Designing a minibinder for MoaE

The target is molybdenum cofactor biosynthesis protein MoaE from Actinomycetes, possibly a single domain of it.

Target sequence: MVPSTKGGSGIVDEPLEEQTADASAEAAKNDPIAAPGHRSATWAVQHRGLNDRSDASVARAGVSSEAISMEELARQVTGDTAGAIITFCGQVRDHDDARSVTSIDYEAHPDADAVVQQIAHDVAQGSGAFKVAVVHRVGHLEVGEIALGAAVSAAHRQAAFGTLERLIEEIKLNLPVWKRQEFSDGSHEWTGSA

Starting binder: GKKRLYLRLHPDENTVSEEILKLLEEKGLGNPPTFSFDVKGMSDDEIEKLINKKIKEVVKEYKKYGVRIKSYPYQITQLN

Co-folded model of the target and the binder:
Amino acid sequence: MVPSTKGGSGIVDEPLEEQTADASAEAAKNDPIAAPGHRSATWAVQHRGLNDRSDASVARAGVSSEAISMEELARQVTGDTAGAIITFCGQVRDHDDARSVTSIDYEAHPDADAVVQQIAHDVAQGSGAFKVAVVHRVGHLEVGEIALGAAVSAAHRQAAFGTLERLIEEIKLNLPVWKRQEFSDGSHEWTGSA
Amino acid sequence: GKKRLYLRLHPDENTVSEEILKLLEEKGLGNPPTFSFDVKGMSDDEIEKLINKKIKEVVKEYKKYGVRIKSYPYQITQLN
């Protein structure tokens, strides 16, 4: 076995579409000065100049054996000053690499809850967002059930988008959770889930 | 920052019975075995050696009970 820096779980194979996989404002704390596009570069320079951006609070972070409610996650990050709320919902898909999936079992390392909490805390620092919430489901899931839910609030959409993108990327890179996919032919396979 | 290795080993379910599971728990081996290690400052080669050493130890111990280890999922995290 040859180890990698991310191990065997680096990327989640869920119906979590990569539609938000582009560079984001979250990368701006490490962003090079010269970003593509005149408008994008100006925005990034302005935000990078705010050395003491507020830390978001972590309203919820962890793993749960209970079904995820996206309404509850959104409610946990709302507030009167939040002009933007953005959510992410990762669901179990009905196939993986042309194989039909009937269900998935997620198994977490005993420390996974603390890892999610630390990720949320680290992402919240200097984000400019108000609140973050993130929960990964463990246990047995049917197709269409939510495996990963997250929510972020901020004054404006750019901070909300950037914070959410970073949160999901860090979860995918670091979470010690594995999945066992049950396929329609009765076979199964353990893979990384984050 | 923190750098940690999380390791989980999955036994081959065809080699495990309910009776063997009880015996493994009595011996403190668990099912599935899980481990975590502080690997701050370790190179990728050193981490690989640690993983391989731990896998060999568990395989050797589980072989005594007729249990085959099927897979070795692991995750390396870098946190602040």
């Amino acid at each position: 076995m040859v180890p990698s820096t991310k191990g065997g779980s680096g990327i989640v194979d869920e119906p979590l579409e990569e539609q938000t996989a582009d560079a984001s404002a979250e990368a701006a704390k490490n962003d090079p000065i010269a970003a593509p596009g005149h408008r994008s570069a100006t925005w990034a320079v302005q935000h990078r100049g705010l050395n003491d951006r507020s830390d978001a609070s972590v309203a919820r972070a962890g793993v749960s054996s209970e079904a995820i409610s996206m309404e509850e996650l959104a409610r946990q990050v709302t507030g009167d000053t939040a002009g933007a709320i953005i959510t992410f919902c990762g669901q179990v898909r009905d196939h993986d690499d042309a194989r039909s999936v009937t269900s998935i079992d997620y198994e977490a390392h005993p420390d996974a809850d603390a890892v999610v909490q630390q990720i949320a805390h680290d992402v919240a620092q200097g984000s400019g967002a108000f609140k973050v919430a993130v929960v990964h489901r463990v246990g047995h899931l049917e197709v269409g059930e939510i495996a990963l839910g997250a929510a972020v609030s901020a004054a404006h959409r750019q901070a909300a988008f950037g914070t959410l993108e970073r949160l999901i990327e860090e979860i995918k890179l670091n979470l010690p959770v594995w999945k066992r996919q049950e396929f329609s032919d009765g076979s199964h396979e353990w893979t990384g889930s984050a | 920052g923190k750098k940690r290795l999380y390791l989980r080993l999955h036994p081959d379910e065809n080699t495990v019975s309910e009776e063997i599971l009880k015996l493994l728990e009595e011996k403190g081996l668990g099912n599935p075995p899980t481990f975590s290690f502080d690997v701050k400052g370790m190179s990728d080669d050193e981490i690989e050696k640690l993983i391989n050493k731990k896998i060999k130890e568990v395989v050797k111990e589980y072989k005594k009970y007729g249990v085959r280890i099927k897979s070795y999922p692991y995750q390396i995290t870098q946190l602040n």

All structures here are computed, so every effect on binding is a prediction rather than a measurement.

1. If the binder's Glu48 is changed to Leu and its Leu79 to Met, would you predict stronger or weaker binding? Result: Weaker. Glu48, in the second helix, only grazes the target's Met1 and Val2, while Leu79, in the third strand, rests against the target's Gln118, Ile119 and Asn174. The variant cannot be placed reliably on the target, so its contacts are unknown and neither swap can be singled out. Both are dropped.

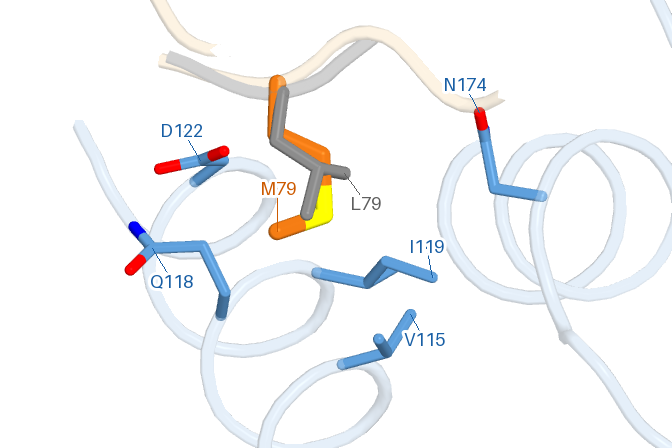
Leu79 to Met on the earlier design's pose, near the target's Gln118, Ile119 and Asn174, with the old side chain gray, the new one orange and target residues blue. These views use one predicted model apiece and draw its polar contacts as dashes; the text counts only contacts that most of the models share.

2. Is the Thr77 to His variant predicted to bind more tightly or more loosely than the best design so far? Result: Much more loosely. Thr77, in the binder's third strand, lies against the target's Asn174. With His, no dependable binding arrangement emerges. The ring may be too bulky for the site, and β-branched Thr generally suits a strand better. Thr77 stays.

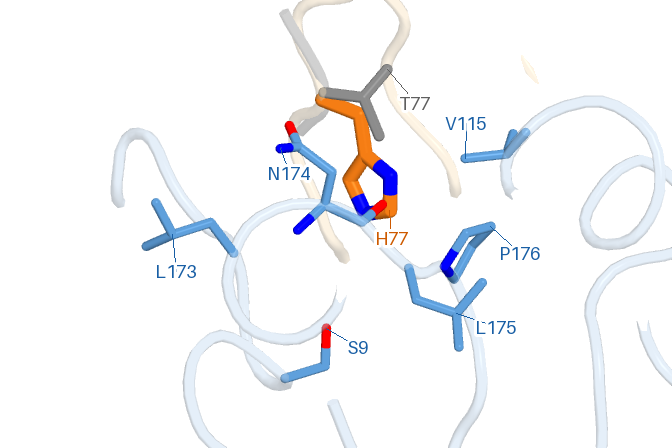
Thr77 to His on the earlier design's pose, near the target's Val115 and Asn174.

3. Does Arg8 to Lys make this a weaker binder in the prediction? Result: No, binding is about unchanged. In the binder's first strand, either side chain forms a salt bridge with the target's Glu107 and touches its Trp178. The binder moves, trading some contacts for others, including a new hydrogen bond from its Tyr6 to the target's Asp111. A long, positively charged side chain seems sufficient here. With nothing gained, Arg8 stays.

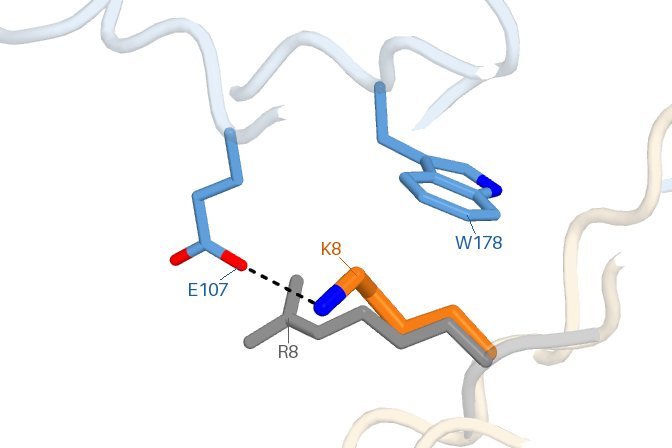
Arg8 to Lys on the new pose, with the target's Glu107 and Trp178.

4. True or false: Ile76 to Tyr together with Gln78 to Ile is expected to cost the binder some binding. Result: True, and the predicted loss is large. Both sit in the third strand, where Ile76 brushes the target's Thr5 to Gly7, Leu173 and Asn174, and Gln78 makes a backbone hydrogen bond to Asn174. The variant's placement is too uncertain to show contacts. Added bulk or lost polarity could be responsible, and neither swap is kept.

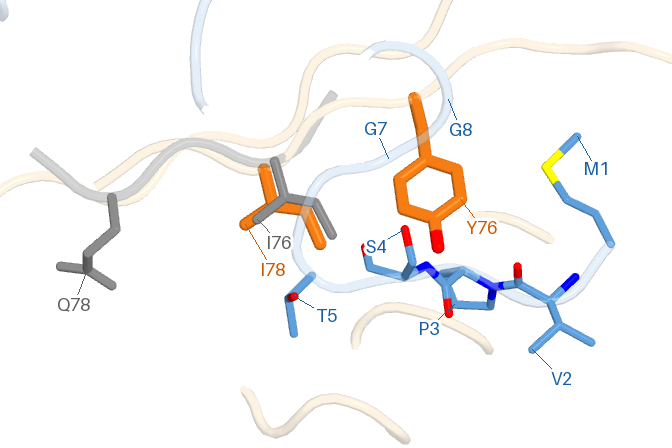
Ile76 to Tyr and Gln78 to Ile on the earlier design's pose, near the target's Ser4, Thr5 and Gly7.

5. Is the predicted effect of Thr34 to Asp on affinity positive, negative or null? Result: Strongly positive. Thr34, in the binder's second strand, touches the target's Pro110, and Asp34 reaches His109 as well. As the binder resettles, its Arg8 hydrogen-bonds to the backbone of the target's Ala108, its His10 presses against Glu107, and its Tyr74 gains a backbone hydrogen bond to Trp178. A carboxylate may suit the neighboring histidine, but no salt bridge appears, so the gain may owe much to the overall fit. This becomes the best design so far.

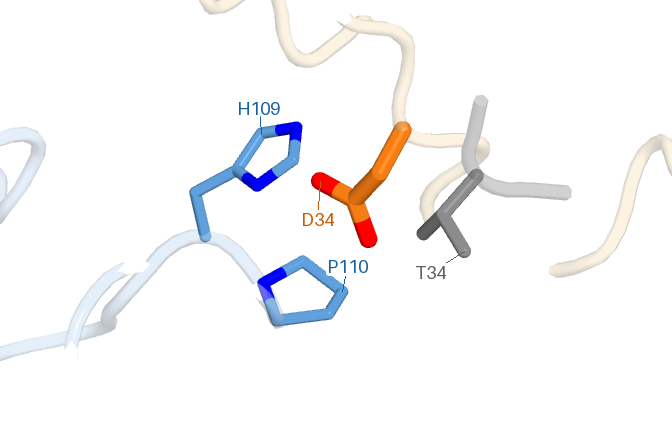
Thr34 to Asp, with the target's His109 and Pro110.

6. If Lys70 is changed to Glu, would you expect a stronger or weaker binder? Result: A weaker one is predicted. Lys70, in the third strand, hydrogen-bonds to the target's His188. Glu keeps that bond and also lies against His188 and Trp190, while the binder's Glu13 gains a salt bridge to the target's Arg180. But the binder shifts: Arg8 and His10 fit less closely against the target's Glu107, and Tyr74 loses its bond to Trp178. Those losses may outweigh the gains. Lys70 stays.

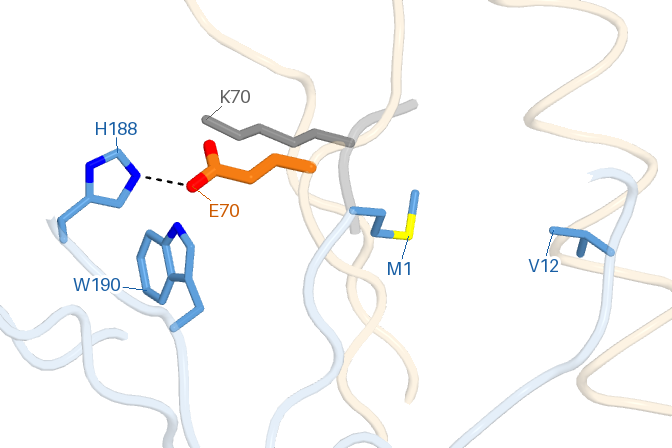
Lys70 to Glu, with the target's His188 and Trp190.

7. Is the Gln75 to Met variant modeled as binding more tightly or more loosely than the best design so far? Result: More loosely. Gln75, in the third strand, hydrogen-bonds to the backbone of the target's Leu173 and nestles against Asn174, Leu175 and Pro176. Met touches Leu175, Pro176 and Trp178 but has no amide to make that bond, and the binder's Leu79 slips away from the target's Gln118. Nonpolar contact apparently cannot replace the polar anchor, and the swap is dropped.

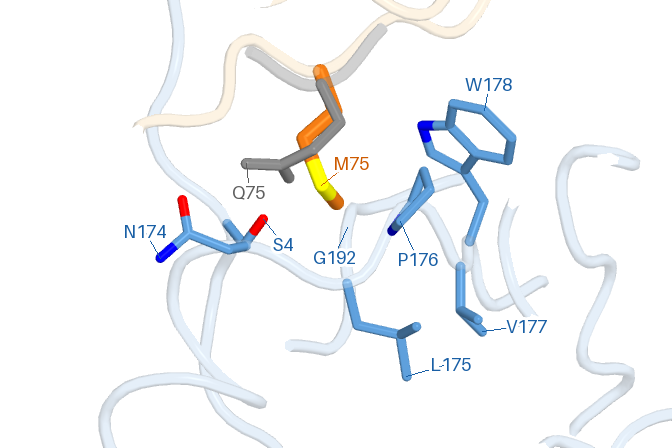
Gln75 to Met, with the target's Leu175, Pro176 and Trp178.

8. Does Gln75 to Asn weaken predicted binding? Result: Yes, greatly. Asn retains the amide but is one carbon shorter. It loses the hydrogen bond to the target's Leu173 and touches only Pro176. Together with Met, this suggests that the position needs both length and a polar tip, with the shorter side chain giving up the surrounding contacts as well as the bond. Gln75 stays.

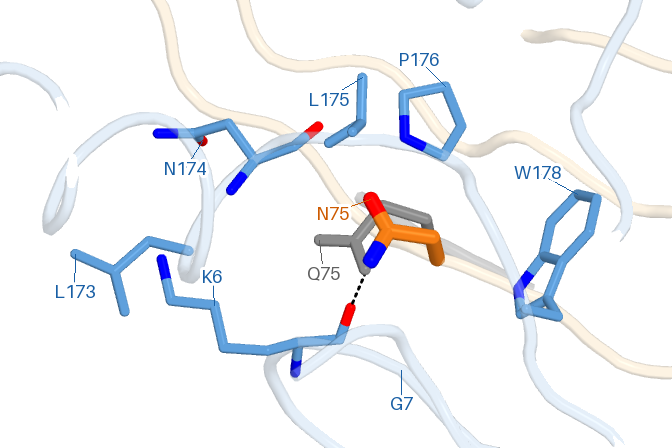
Gln75 to Asn, with the target's Leu173, Asn174 and Pro176.

9. True or false: Glu48 to Arg is predicted to cost the binder some of its hold on the target. Result: True, a great deal of it. Glu48, in the second helix, makes only glancing contact with the target's Pro3. Arg forms a salt bridge with the target's Asp31, and the repositioned binder adds contacts with Met1 and Pro3. These contacts do not explain the loss, and they show that a new salt bridge is no guarantee of improvement. Glu48 stays.

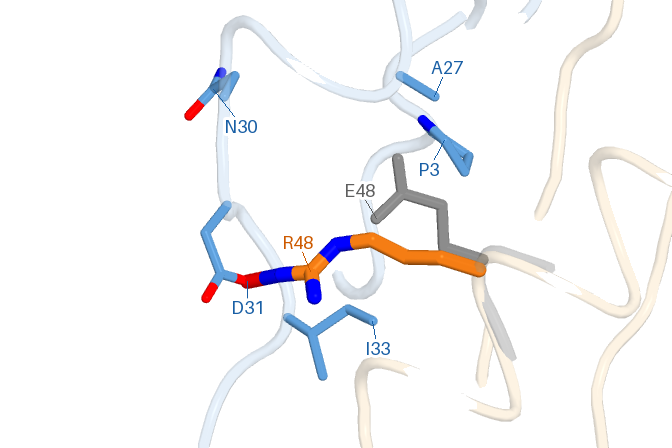
Glu48 to Arg on the new pose, with the target's Pro3 and Asp31.

10. Is the computed effect of Pro73 to Leu on affinity positive, negative or null? Result: Positive. Pro73, in the third strand, touches the target's Trp178, whereas Leu spans Ser9, Trp178 and Trp190. The binder's Ile55 and Tyr72 also meet the target's Val12 and Ser9, respectively, though Arg8 and His10 ease away from Glu107. Leu probably helps by covering both tryptophans with a nonpolar side chain, and replacing proline may regularize the strand. This is now the best design so far.

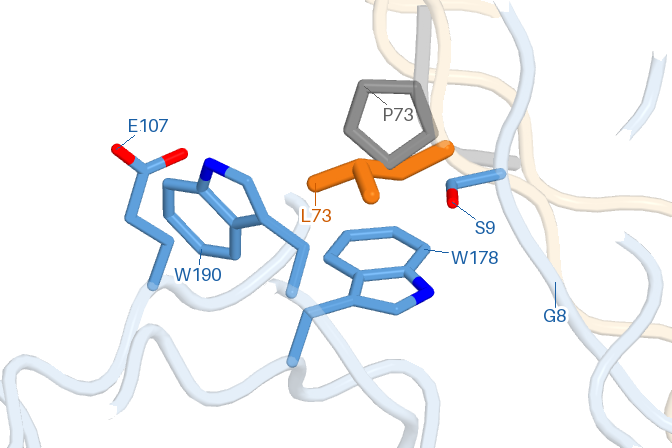
Pro73 to Leu, with the target's Ser9, Trp178 and Trp190.

11. If Leu73 is changed to Gly, would you predict a stronger or weaker binder? Result: Weaker. Lacking a side chain, Gly only skims the target's Gly8, Ser9 and Trp178 and no longer reaches Trp190. Small gains elsewhere do not compensate. This supports the idea that the leucine side chain itself matters, although glycine's flexibility may also hurt the strand. Leu73 stays.

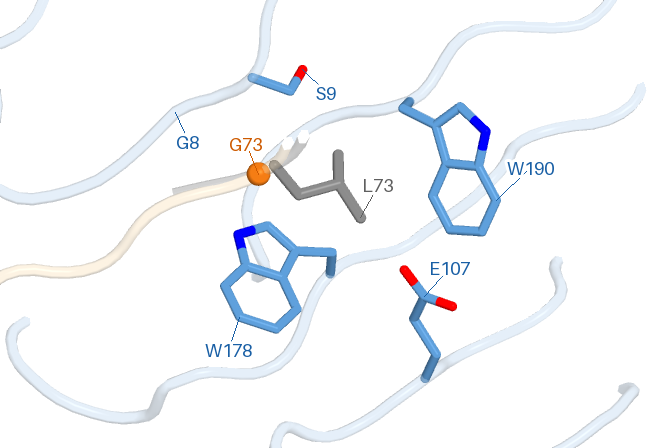
Leu73 to Gly, with the target's Ser9, Trp178 and Trp190.

12. With Tyr6 to His and Ile76 to Val, is the binder expected to hold the target more tightly or more loosely than the best design so far? Result: More tightly, by prediction. Tyr6, in the first strand, lies against the target's His109, Asp111, Val115 and Pro176. The smaller His gives up Val115 but hydrogen-bonds to Asp111, and the binder's Thr77 now touches Val115. Val76, like Ile76, contacts the target's Lys6 and pairs with its backbone. The new bond is a plausible contributor, but the trial cannot divide the credit. Both swaps join the best design so far.

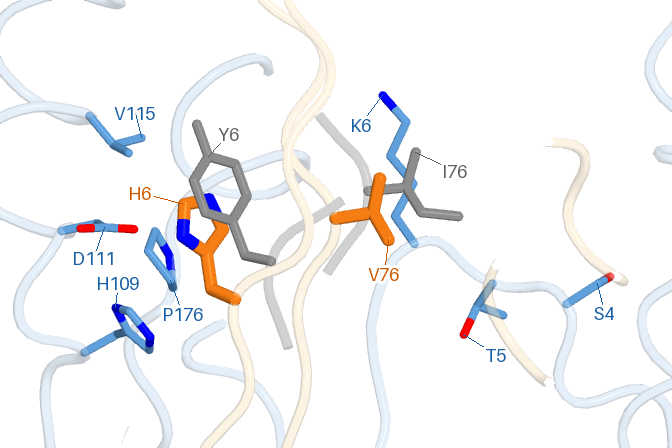
Tyr6 to His and Ile76 to Val, with the target's Lys6, His109, Asp111 and Pro176.

13. Does His6 to Ala make this a weaker binder in the model? Result: Yes, weaker. Ala still touches the target's His109 and Pro176 but loses all contact with Asp111, including the hydrogen bond. Since this swap is made alone, it suggests that the histidine side chain contributes, probably through that polar interaction. His6 stays.

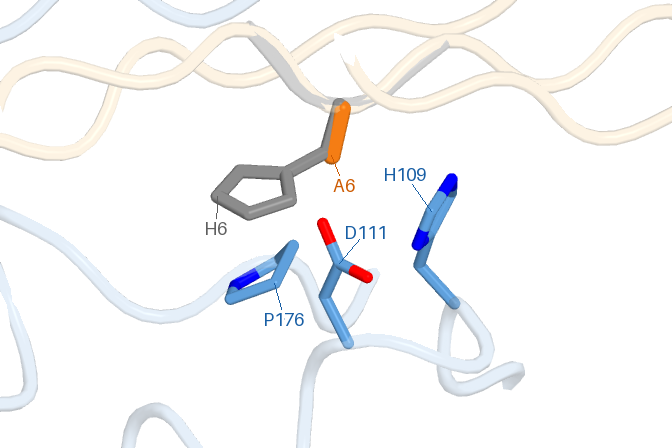
His6 to Ala on the new pose, with the target's His109, Asp111 and Pro176.

14. True or false: His6 to Trp is expected to cost the binder some binding. Result: True, the predicted drop is steep. Trp touches more of the target, adding Ile33 and Val115, yet makes no hydrogen bond to Asp111. The binder's Ser36 also loses its bond to Asp111, while Thr77 and Asn80 lose close contact with the target's Val115 and Asp122, respectively. The large ring seems to lever its neighbors out of place. His6 is kept.

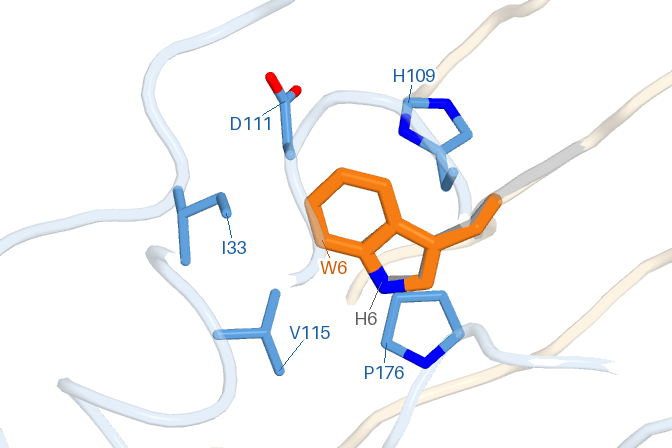
His6 to Trp on the new pose, with the target's Ile33, Asp111 and Val115.

15. Is the predicted effect of His10 to Lys together with Leu79 to Phe positive, negative or null? Result: Negative. In the first strand, Lys10 turns a hydrogen bond with the target's Glu107 into a salt bridge and still touches Trp190. Phe79 keeps the target's Gln118 and Ile119 but loses Asn174, and the binder's terminal Asn80 detaches from Asp122. That hints at a poor fit for Phe, though neither swap is tested alone. Both are dropped.

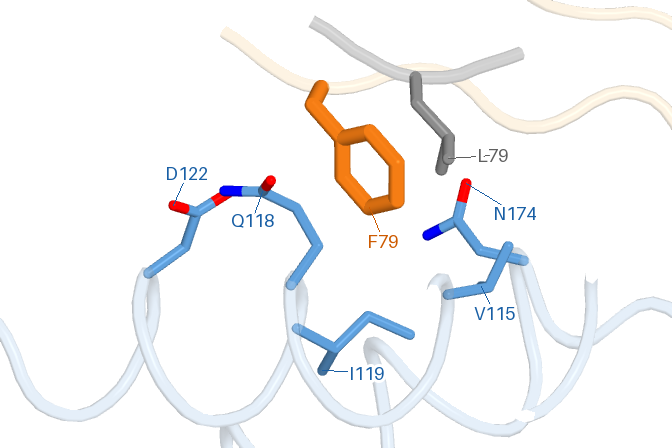
Leu79 to Phe, with the target's Gln118, Ile119, Asp122 and Asn174.

16. If Arg68 is changed to Gly and Leu73 to Tyr, would you predict stronger or weaker binding? Result: Much weaker. Position 68, in a binder loop, has no lasting contact with the target in either form. Tyr73 keeps the target's Ser9 and Trp178 but loses Trp190, while the binder's Arg8 and His10 part from Trp178 and Trp190, respectively. Tyr may crowd this cluster, but Gly68 could also loosen the binder's fold. Neither swap is kept.

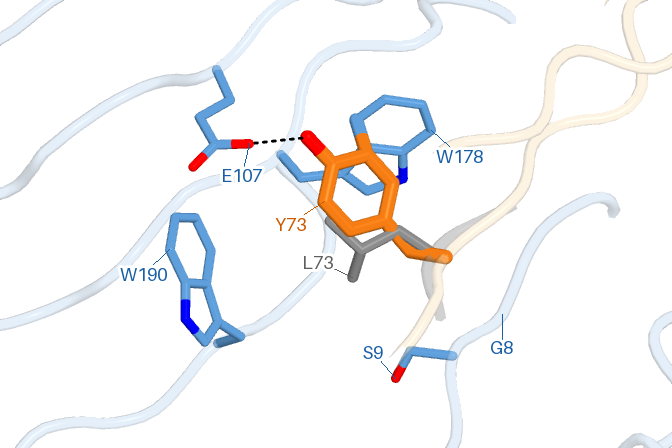
Leu73 to Tyr, with the target's Ser9, Trp178 and Trp190.

The best design overall comes from trial 12 and carries Tyr6 to His, Thr34 to Asp, Pro73 to Leu and Ile76 to Val. It is predicted to bind far better than the starting design, with a confidently modeled interface.

Final binder: GKKRLHLRLHPDENTVSEEILKLLEEKGLGNPPDFSFDVKGMSDDEIEKLINKKIKEVVKEYKKYGVRIKSYLYQVTQLN

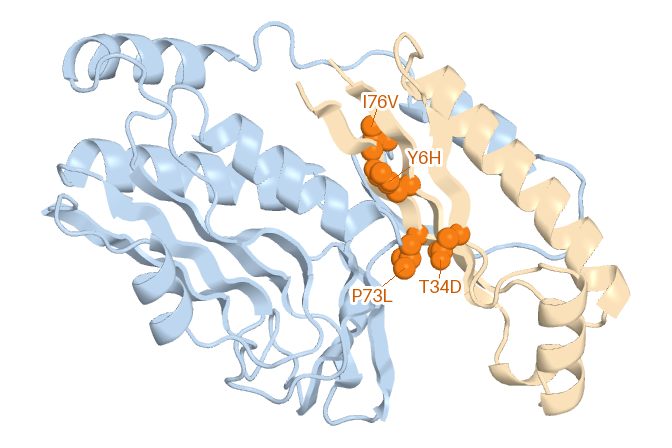
The final complex, with the target pale blue, the binder pale orange and side chains that differ from the start as orange spheres.

The predictions favor a binder whose third strand pairs, through the backbones of positions 70, 72, 74 and 76, with the target's Val12, Gly10, Gly8 and Lys6. Along that strand they favor nonpolar Leu73 against the target's Trp178 and Trp190, the long amide of Gln75 reaching the Leu173 backbone, compact Thr77 beside Val115 and Asn174, and Leu79 against Gln118 and Ile119.

On the binder's other strands, they favor His6 and Ser36 hydrogen-bonding to the target's Asp111, Asp34 beside His109 and Pro110, Arg or Lys at position 8 pairing with Glu107, and His10 touching both Glu107 and Trp190.

They disfavor Ala or Trp at binder position 6, Gly at 73, Met or Asn at 75, His at 77, and charge reversals at 48 and 70. Larger aromatics at 73, 76 and 79 are also suspect, though each appears only alongside another swap. Overall, the predictions favor side chains sized to preserve their neighbors' interactions over those that simply add contacts.